# Designing a Minibinder for a Putative Pterin-4-alpha-carbinolamine Dehydratase

The target is a putative pterin-4-alpha-carbinolamine dehydratase from Actinomadura.

Target sequence: MSLRTPLDAGQVAERLAATGWAGDTREIHRTFAVEYDDAMRIVAEVAVAAIELEHRPDIDIRWDRLRFSMTTHTAGDVVTELDFATAERINAIAAKHGAEPV

Starting binder sequence: GFSAEARELLRNAPSPAVVLPPAKEGEEPRVILIIEPPAGESPEAYAAELFERLEPAKPELERLRRELAEEAAARQ

Predicted structure:
């Protein structure tokens, strides 16, 4: 199966559990507790990773929270393996900067 | 994801980072962005530019948070 093939509900549930992300077959998301200056650093690194993967999250920064959300628009606004590949990279970057998931 | 309104604001903004009021009553203001590098720009150069665009958004976010807190207090 290609990285852009829609995942079914069981596959998504399994990958949500494995990655710590939340969501459903339409969208996945995660929020990290991190102050704004560290969020800037994380976002800069995520930008490099997203460009390399050719898959880009929506990014939402609050005073002490950084949230990412993703879907695969070209697959019809559904979650694919590419969304989870990106989520794993985001997790690794956030962990490197000490940002804890909430 | 972002609402249709938020995506339209990002599409029309002069900066990839936009400071928005809360999406719902009781929520905090936020900075939203998407990753859209210009053609031919290295990922690292784009990331550095994005970082620079996020710096001035911080005091704007602080100001909006303070103003909203003051408005909420005045209503009580």
């Amino acid at each position: 199966m290609s990285l852009r093939t829609p995942l079914d509900a069981g596959q998504v549930a399994e990958r949500l559990a494995a990655t710590g992300w939340a969501g459903d077959t339409r969208e996945i998301h995660r929020t990290f507790a991190v102050e704004y200056d560290d969020a800037m650093r994380i976002v800069a690194e995520v930008a490099v990773a997203a460009i390399e993967l050719e898959h880009r999250p929506d990014i939402d920064i609050r005073w002490d929270r950084l949230r990412f959300s993703m879907t695969t628009h070209t697959a019809g606004d559904v979650v694919t393996e590419l969304d989870f590949a990106t989520a794993e990279r985001i997790n690794a970057i956030a962990a490197k900067h000490g940002a804890e998931p909430v | 994801g972002f609402s249709a309104e938020a995506r339209e604001l990002l599409r029309n903004a002069p900066s990839p980072a936009v400071v928005l009021p809360p999406a719902k009553e009781g929520e905090e203001p936020r900075v939203i962005l998407i990753i859209e590098p210009p053609a031919g720009e290295s990922p690292e150069a784009y990331a550095a530019e994005l970082f620079e665009r996020l710096e001035p958004a911080k005091p704007e976010l602080e100001r909006l948070r303070r103003e909203l807190a003051e408005e909420a207090a005045a209503r009580q």

All structures and binding effects described here are computed predictions, and none has been measured.

## The N-terminal loop and the second helix

The first mutant changes binder Phe2 to Tyr and Ala47 to Gly. Phe2 lies against target Asp58 and Ile59, and Ala47, in the second helix, against target Ala44. The predicted result is that binding deteriorates, so the starting design remains the incumbent. Tyr2 trades a backbone hydrogen bond to target Asp58 for a bond to the Ile59 backbone, while Gly47 only grazes the target. Glycine may cost packing and helix stability, though neither mutation is tested alone.

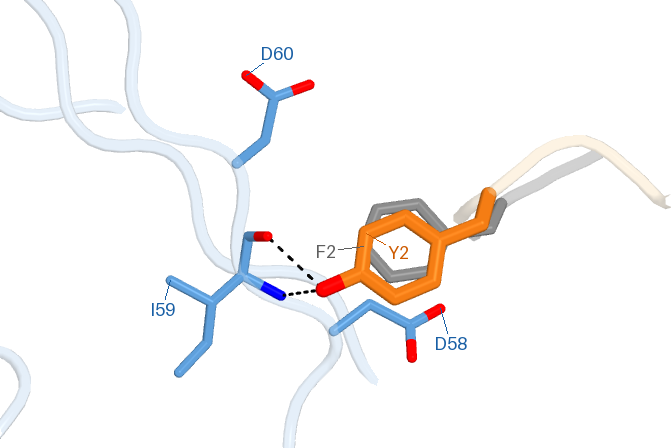
Binder Phe2 to Tyr, with the old side chain gray, the new one orange, and target Asp58, Ile59 and Asp60 blue. Here and below, any dashes link polar atoms that lie close in one sampled model; only those that persist from model to model count as bonds in the text.

Along the same helix, binder Leu54 becomes Ile and Glu62 becomes Arg. Leu54 nestles against target Met40, Val43 and Ile61, and Glu62 touches target Trp63. This mutant is predicted to bind far worse and is discarded. It has no reliable bound structure, but isoleucine, which branches near the backbone, may fit the hydrophobic patch poorly.

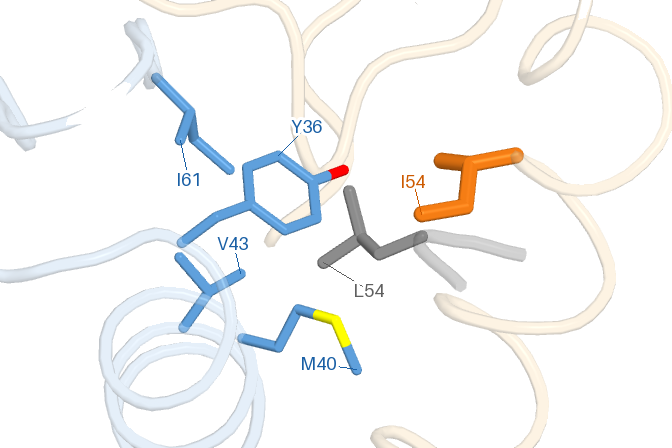
Binder Leu54 to Ile, overlaid on the incumbent's pose, with target Tyr36, Met40, Val43 and Ile61.

Binder Ile35 to Phe is combined with Leu54 to Tyr. Ile35, in a loop, contacts target Ala47, Ile51, Arg56, Pro57 and Ile59, while Leu54 covers the patch around target Met40. Predicted affinity falls sharply, and the incumbent stands. The mutant cannot be placed with confidence, perhaps because one or both rings crowd sites suited to smaller aliphatic groups.

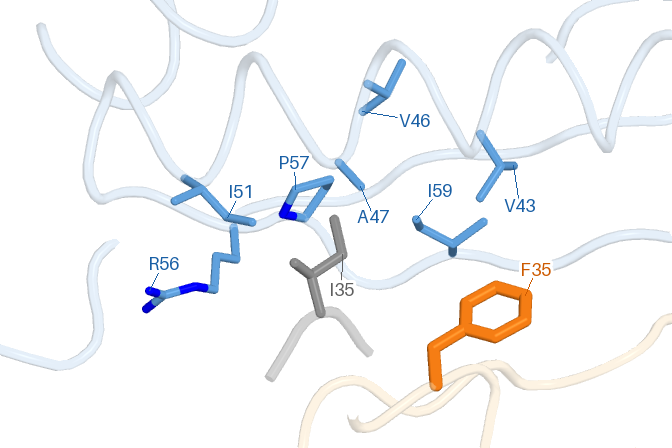
Binder Ile35 to Phe, overlaid on the incumbent's pose, near target Ala47, Ile51, Arg56 and Ile59.

The next mutant changes binder Pro37 to Asn and Leu50 to Lys. The loop proline rests on target Ile51, and the helical leucine brushes target Val43 and Ala47. The pair greatly weakens modelled binding and is dropped. The binding geometry becomes uncertain, plausibly reflecting a looser loop or a charge beside nonpolar surface.

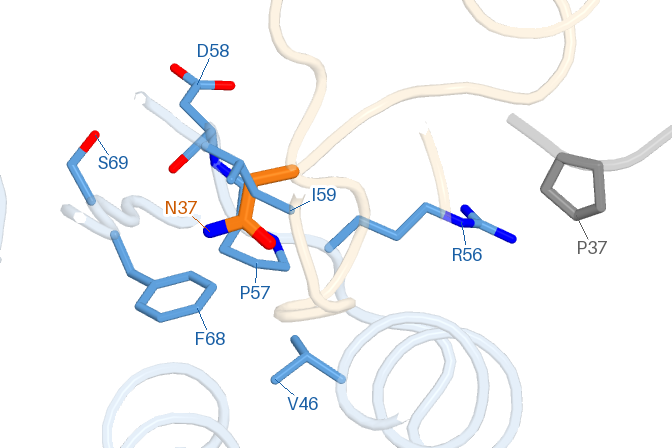
Binder Pro37 to Asn, overlaid on the incumbent's pose, with target residues including Arg56, Pro57 and Asp58.

Binder Pro37 to Asn, beside target Ile51, recurs with Lys58 to Tyr. Lys58 lies along target Tyr36 and Trp63 and forms a salt bridge with Asp37. As a result of these mutations, much predicted affinity is lost, and neither is kept. No dependable pose emerges. Tyrosine cannot preserve the salt bridge, although the proline replacement shared with the preceding mutant could also be responsible.

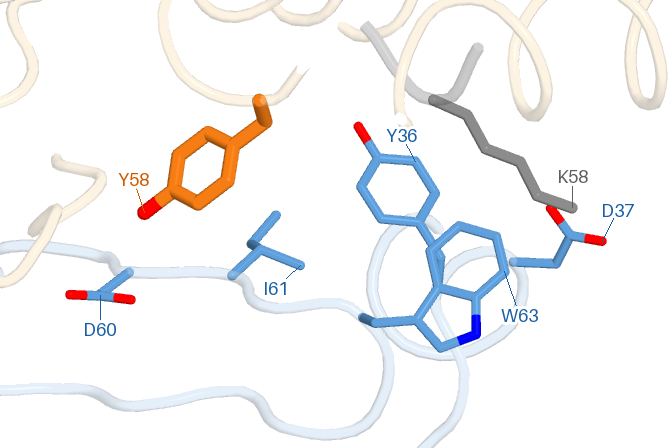
Binder Lys58 to Tyr, overlaid on the incumbent's pose, near target Tyr36, Asp37 and Trp63.

Early in the second helix, binder Glu44 becomes Ile and Ala47 becomes Leu. Glu44 sits near the like-charged target Glu52, and Ala47 faces target Ala44. The prediction here is that binding deteriorates severely, leaving the incumbent in place. New contacts cannot be assigned, but leucine may wedge the helices apart, outweighing any relief of charge repulsion.

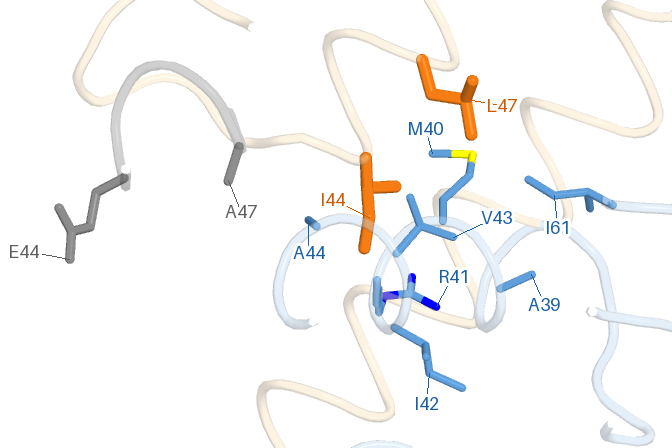
Binder Ala47 to Leu and Glu44 to Ile, overlaid on the incumbent's pose, with target Met40, Val43 and Ala44.

## The paired strand and neighbouring surfaces

Binder Ala23 to Glu accompanies Leu33 to Ile. Ala23, in a loop, has no lasting target contact, whereas strand residue Leu33 pairs its backbone with target Ile59 and touches Ile59 and Ile61. This mutant is predicted to bind better and becomes the incumbent. Ile33 keeps those contacts, and Glu23 makes no steady ones. Binder Glu28 gains a backbone hydrogen bond to target Arg62 and escapes repulsion from Asp64, though binder Arg30 loses its salt bridge with target Asp60. These mixed changes do not clearly explain the gain.

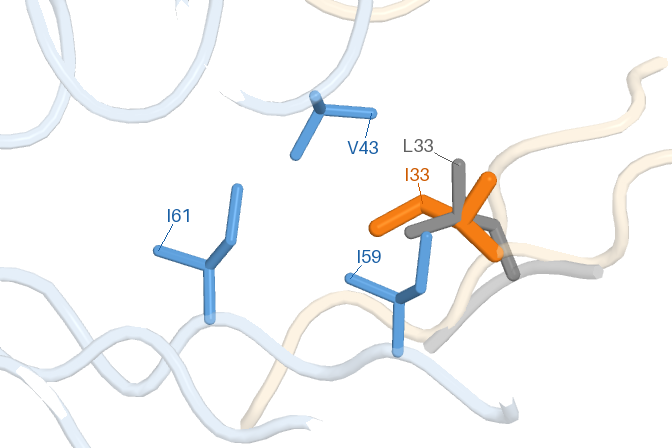
Binder Leu33 to Ile beside target Val43, Ile59 and Ile61.

In the second helix, binder Tyr46 becomes Phe and Glu55 becomes Lys. Tyr46 covers target Ala47 and Ile51, and Glu55 leans on target Met40. Computed affinity improves, and both mutations are carried forward. Both residues keep their partners, while binder Ile33 gains target Val43 and binder Ile35 loses target Ile59. Removing a hydroxyl may suit the nonpolar patch, and lysine may complement the acidic target Asp37, although no new salt bridge appears.

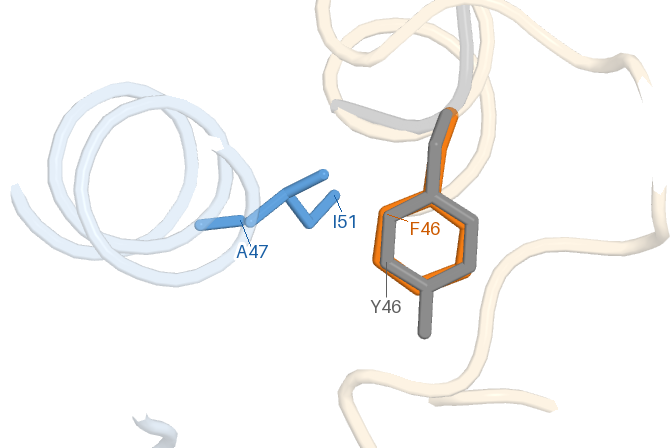
Binder Tyr46 to Phe beside target Ala47 and Ile51.

Binder Leu54 to Tyr is now paired with Glu62 to Lys. Leu54 contacts target Met40 and Val43, and Glu62 contacts target Trp63. The combination greatly weakens predicted binding and is rejected. Its placement is unresolved, but every replacement of Leu54 so far accompanies a large loss, suggesting that this site selects for leucine's shape.

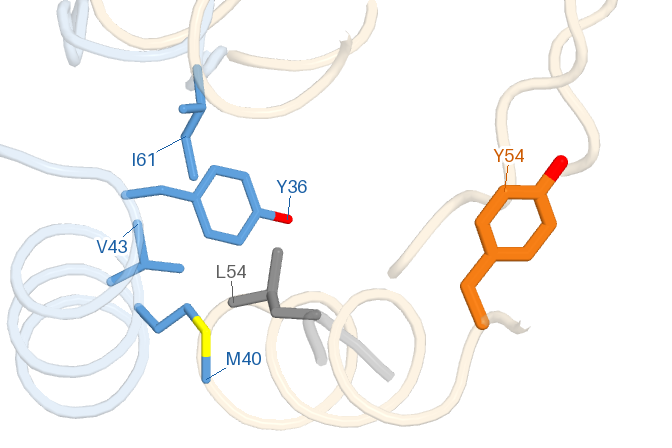
Binder Leu54 to Tyr, overlaid on the incumbent's pose, with target Tyr36, Met40, Val43 and Ile61.

Another mutant changes binder Ile33 to Trp and Lys55 to Trp. Ile33 sits among target Val43, Ile59 and Ile61, and Lys55 beside target Met40. With these mutations, much of the expected affinity is lost, and the incumbent stays. No convincing complex is modelled. An indole is probably too large beside the paired strand, though either tryptophan could be disruptive.

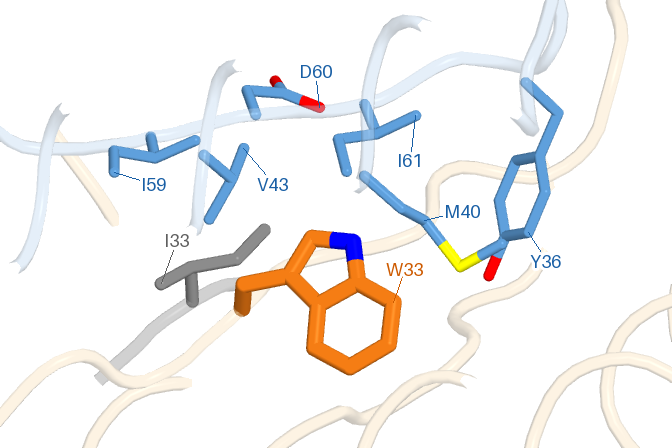
Binder Ile33 to Trp among target residues including Val43, Ile59 and Ile61.

Binder Gly1 to Asn comes with Phe51 to Ser. Gly1 makes backbone hydrogen bonds to target Glu27 and Ser69, while helical Phe51 spans target Met40, Arg41 and Ala44. On balance, predicted binding holds steady, and the incumbent is retained. Asn1 bonds to target Glu27, and Ser51 scarcely reaches target Ala44. The ring may matter less than its contacts suggest, unless asparagine compensates.

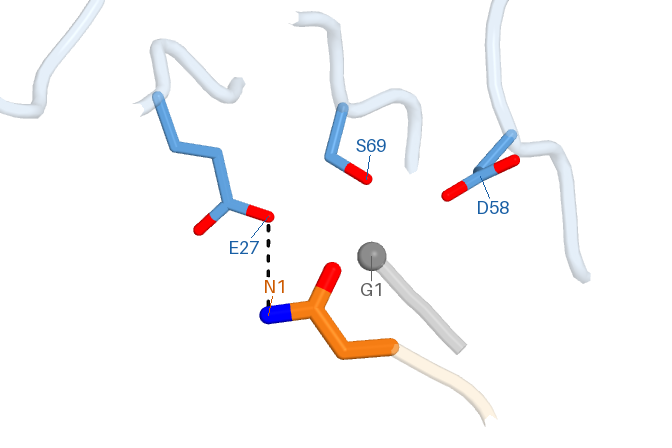
Binder Gly1 to Asn with target Glu27, Asp58 and Ser69.

Within the strand, binder Val31 becomes Met and Ile33 becomes Val. Val31 pairs its backbone with target Ile61, and Ile33 touches target Val43, Ile59 and Ile61. This mutant is predicted to bind far worse and is set aside. Met31 reaches target Tyr36 and Ile61, Val33 loses Ile61, and binder Lys58 and Leu61 each lose an interaction with Tyr36. Methionine may intrude where the helix needs to settle.

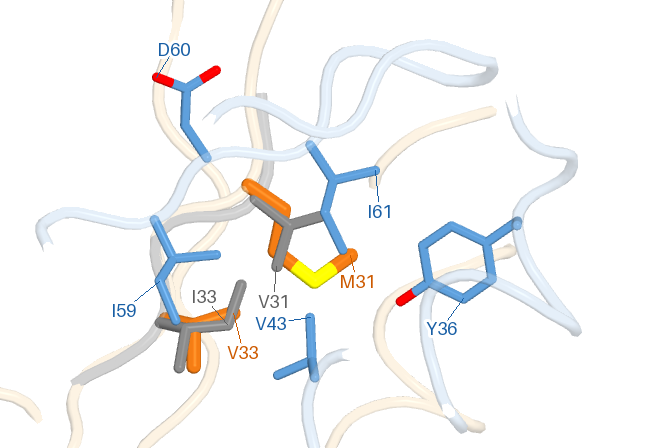
Binder Val31 to Met and Ile33 to Val near target Tyr36, Val43, Ile59 and Ile61.

Binder Phe2 to Tyr returns alongside Ile34 to Arg. Phe2 contacts target Asp58 and Ile59, whereas loop residue Ile34 has no stable partner. Modelled affinity improves, making this mutant the incumbent. Tyr2 keeps the old contacts and adds a hydrogen bond to the target Ile59 backbone, while Arg34 remains unengaged. Binder Arg30 regains its salt bridge with target Asp60, though binder Ile33 loses its backbone bond to target Ile59 and its contact with Ile61. The hydroxyl or the added positive charge may help, and Gly47 now seems the likelier liability in the first mutant.

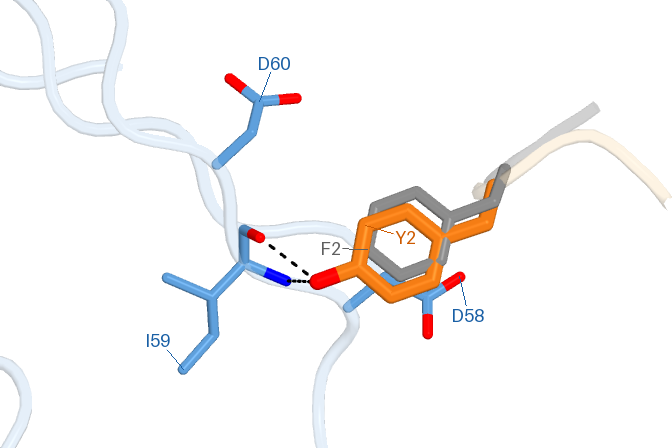
Binder Phe2 to Tyr beside target Asp58, Ile59 and Asp60.

## The aromatic patch, the strand and the helical face

Binder Leu61 becomes Ile and Glu62 becomes Arg. Both helical residues touch target Trp63, and Leu61 also meets target Tyr36. The pair leaves predicted binding essentially unchanged and is not adopted. These contacts persist, suggesting a tolerant patch and pointing to Leu54 to Ile as the cause of the earlier loss involving Arg62.

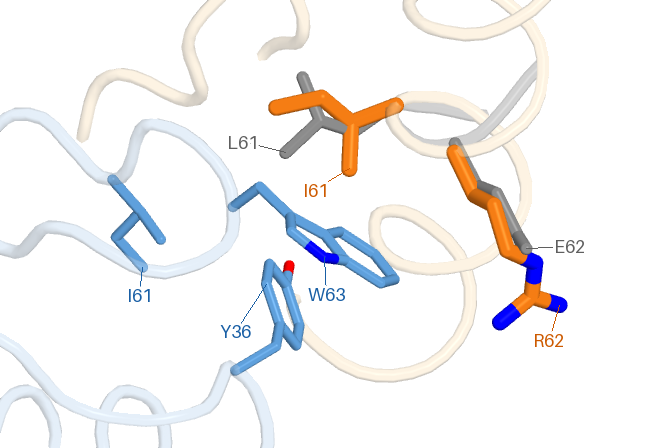
Binder Leu61 to Ile and Glu62 to Arg with target Tyr36, Ile61 and Trp63.

Binder Ile33 to Val is next combined with Glu41 to Gln. Ile33 now contacts target Val43 and Ile59, and loop residue Glu41 has no persistent contact. As a result, predicted affinity is neither gained nor lost, and the incumbent remains. Val33 keeps target Ile59 but loses Val43. This tolerance implicates Met31 in the earlier strand mutant, although the background has since changed.

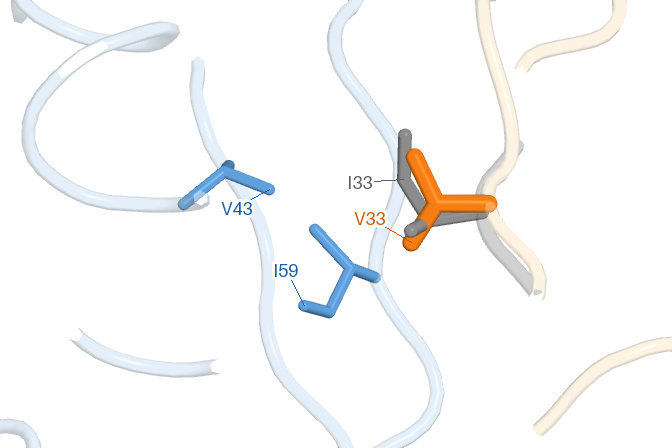
Binder Ile33 to Val beside target Val43 and Ile59.

Binder Ile33 to Leu restores the original residue against target Val43 and Ile59, while Leu68 to Ala shortens a helical residue without steady target contact. The computed outcome is that binding holds steady, and neither mutation is kept. Leu33 touches the same partners, so isoleucine seems to offer no special advantage in this background.

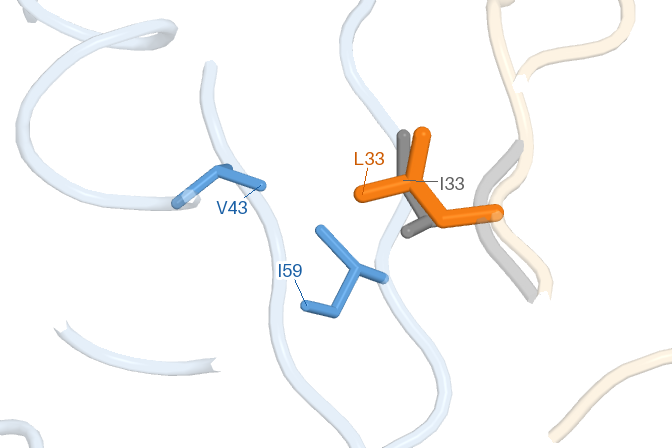
Binder Ile33 to Leu beside target Val43 and Ile59.

Binder Tyr2 becomes Lys and Lys58 becomes Val. Tyr2 engages target Asp58 and Ile59, and Lys58 engages target Tyr36, Asp37 and Trp63. This mutant is predicted to bind far worse and is discarded. No trustworthy pose is available, but losing the aromatic ring, the salt bridge or both could account for the decline.

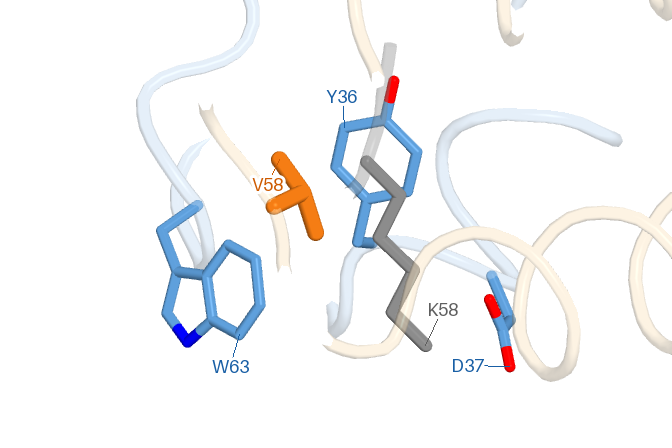
Binder Lys58 to Val, overlaid on the incumbent's pose, with target Tyr36, Asp37 and Trp63.

Binder Pro43 to Val accompanies Phe51 to Ile. Pro43, early in the second helix, meets target Val48 and Ile51, and Phe51 covers target Met40, Arg41 and Ala44. Predicted affinity is maintained, and the incumbent stands. Binder Val43 retains proline's partners, while binder Ile51 gives up only target Arg41, again suggesting that the ring is dispensable.

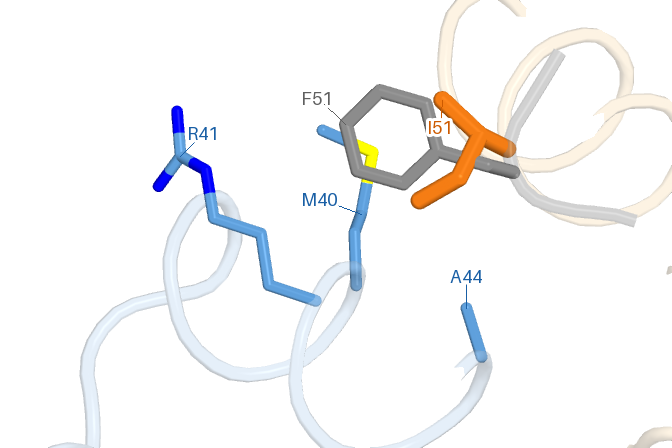
Binder Phe51 to Ile beside target Met40, Arg41 and Ala44.

## The interface as a whole

The best design carries Phe2 to Tyr, Ala23 to Glu, Leu33 to Ile, Ile34 to Arg, Tyr46 to Phe and Glu55 to Lys. It has a confidently modelled interface and is predicted to bind far better than the starting design.

Final binder sequence: GYSAEARELLRNAPSPAVVLPPEKEGEEPRVIIRIEPPAGESPEAFAAELFERLKPAKPELERLRRELAEEAAARQ

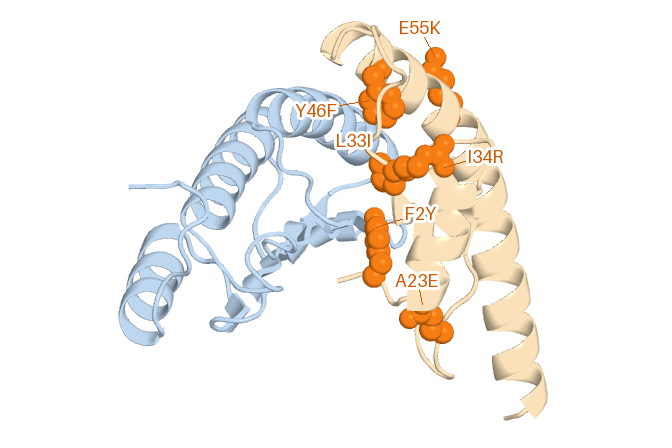
The final complex, with the target pale blue, the binder pale orange and side chains that differ from the start as orange spheres.

The predictions favor a binder that pairs a strand with the target's strand at Ile61 and lays a helix across the nonpolar surface from target Tyr36 to Ile51. On that helix, they favor binder Leu54 against target Met40 and Val43, a small Ala47 opposite target Ala44, and Lys58 bridging to target Asp37, with binder Phe46 and Lys55 beneficial as a pair. Elsewhere, they favor binder Tyr2 at target Asp58 and Ile59, a compact Val31, a modest aliphatic residue at position 33, and Ile35 and Pro37 against target Ile51. Binder positions 1, 43, 51, 61 and 62 appear more permissive.

Because mutations come in pairs, these individual preferences remain inferences. With that caution, the predictions argue against added bulk at binder positions 31, 33, 35 and 47, glycine at 47, a charge at 50, and the loss of Pro37, Leu54 or Lys58.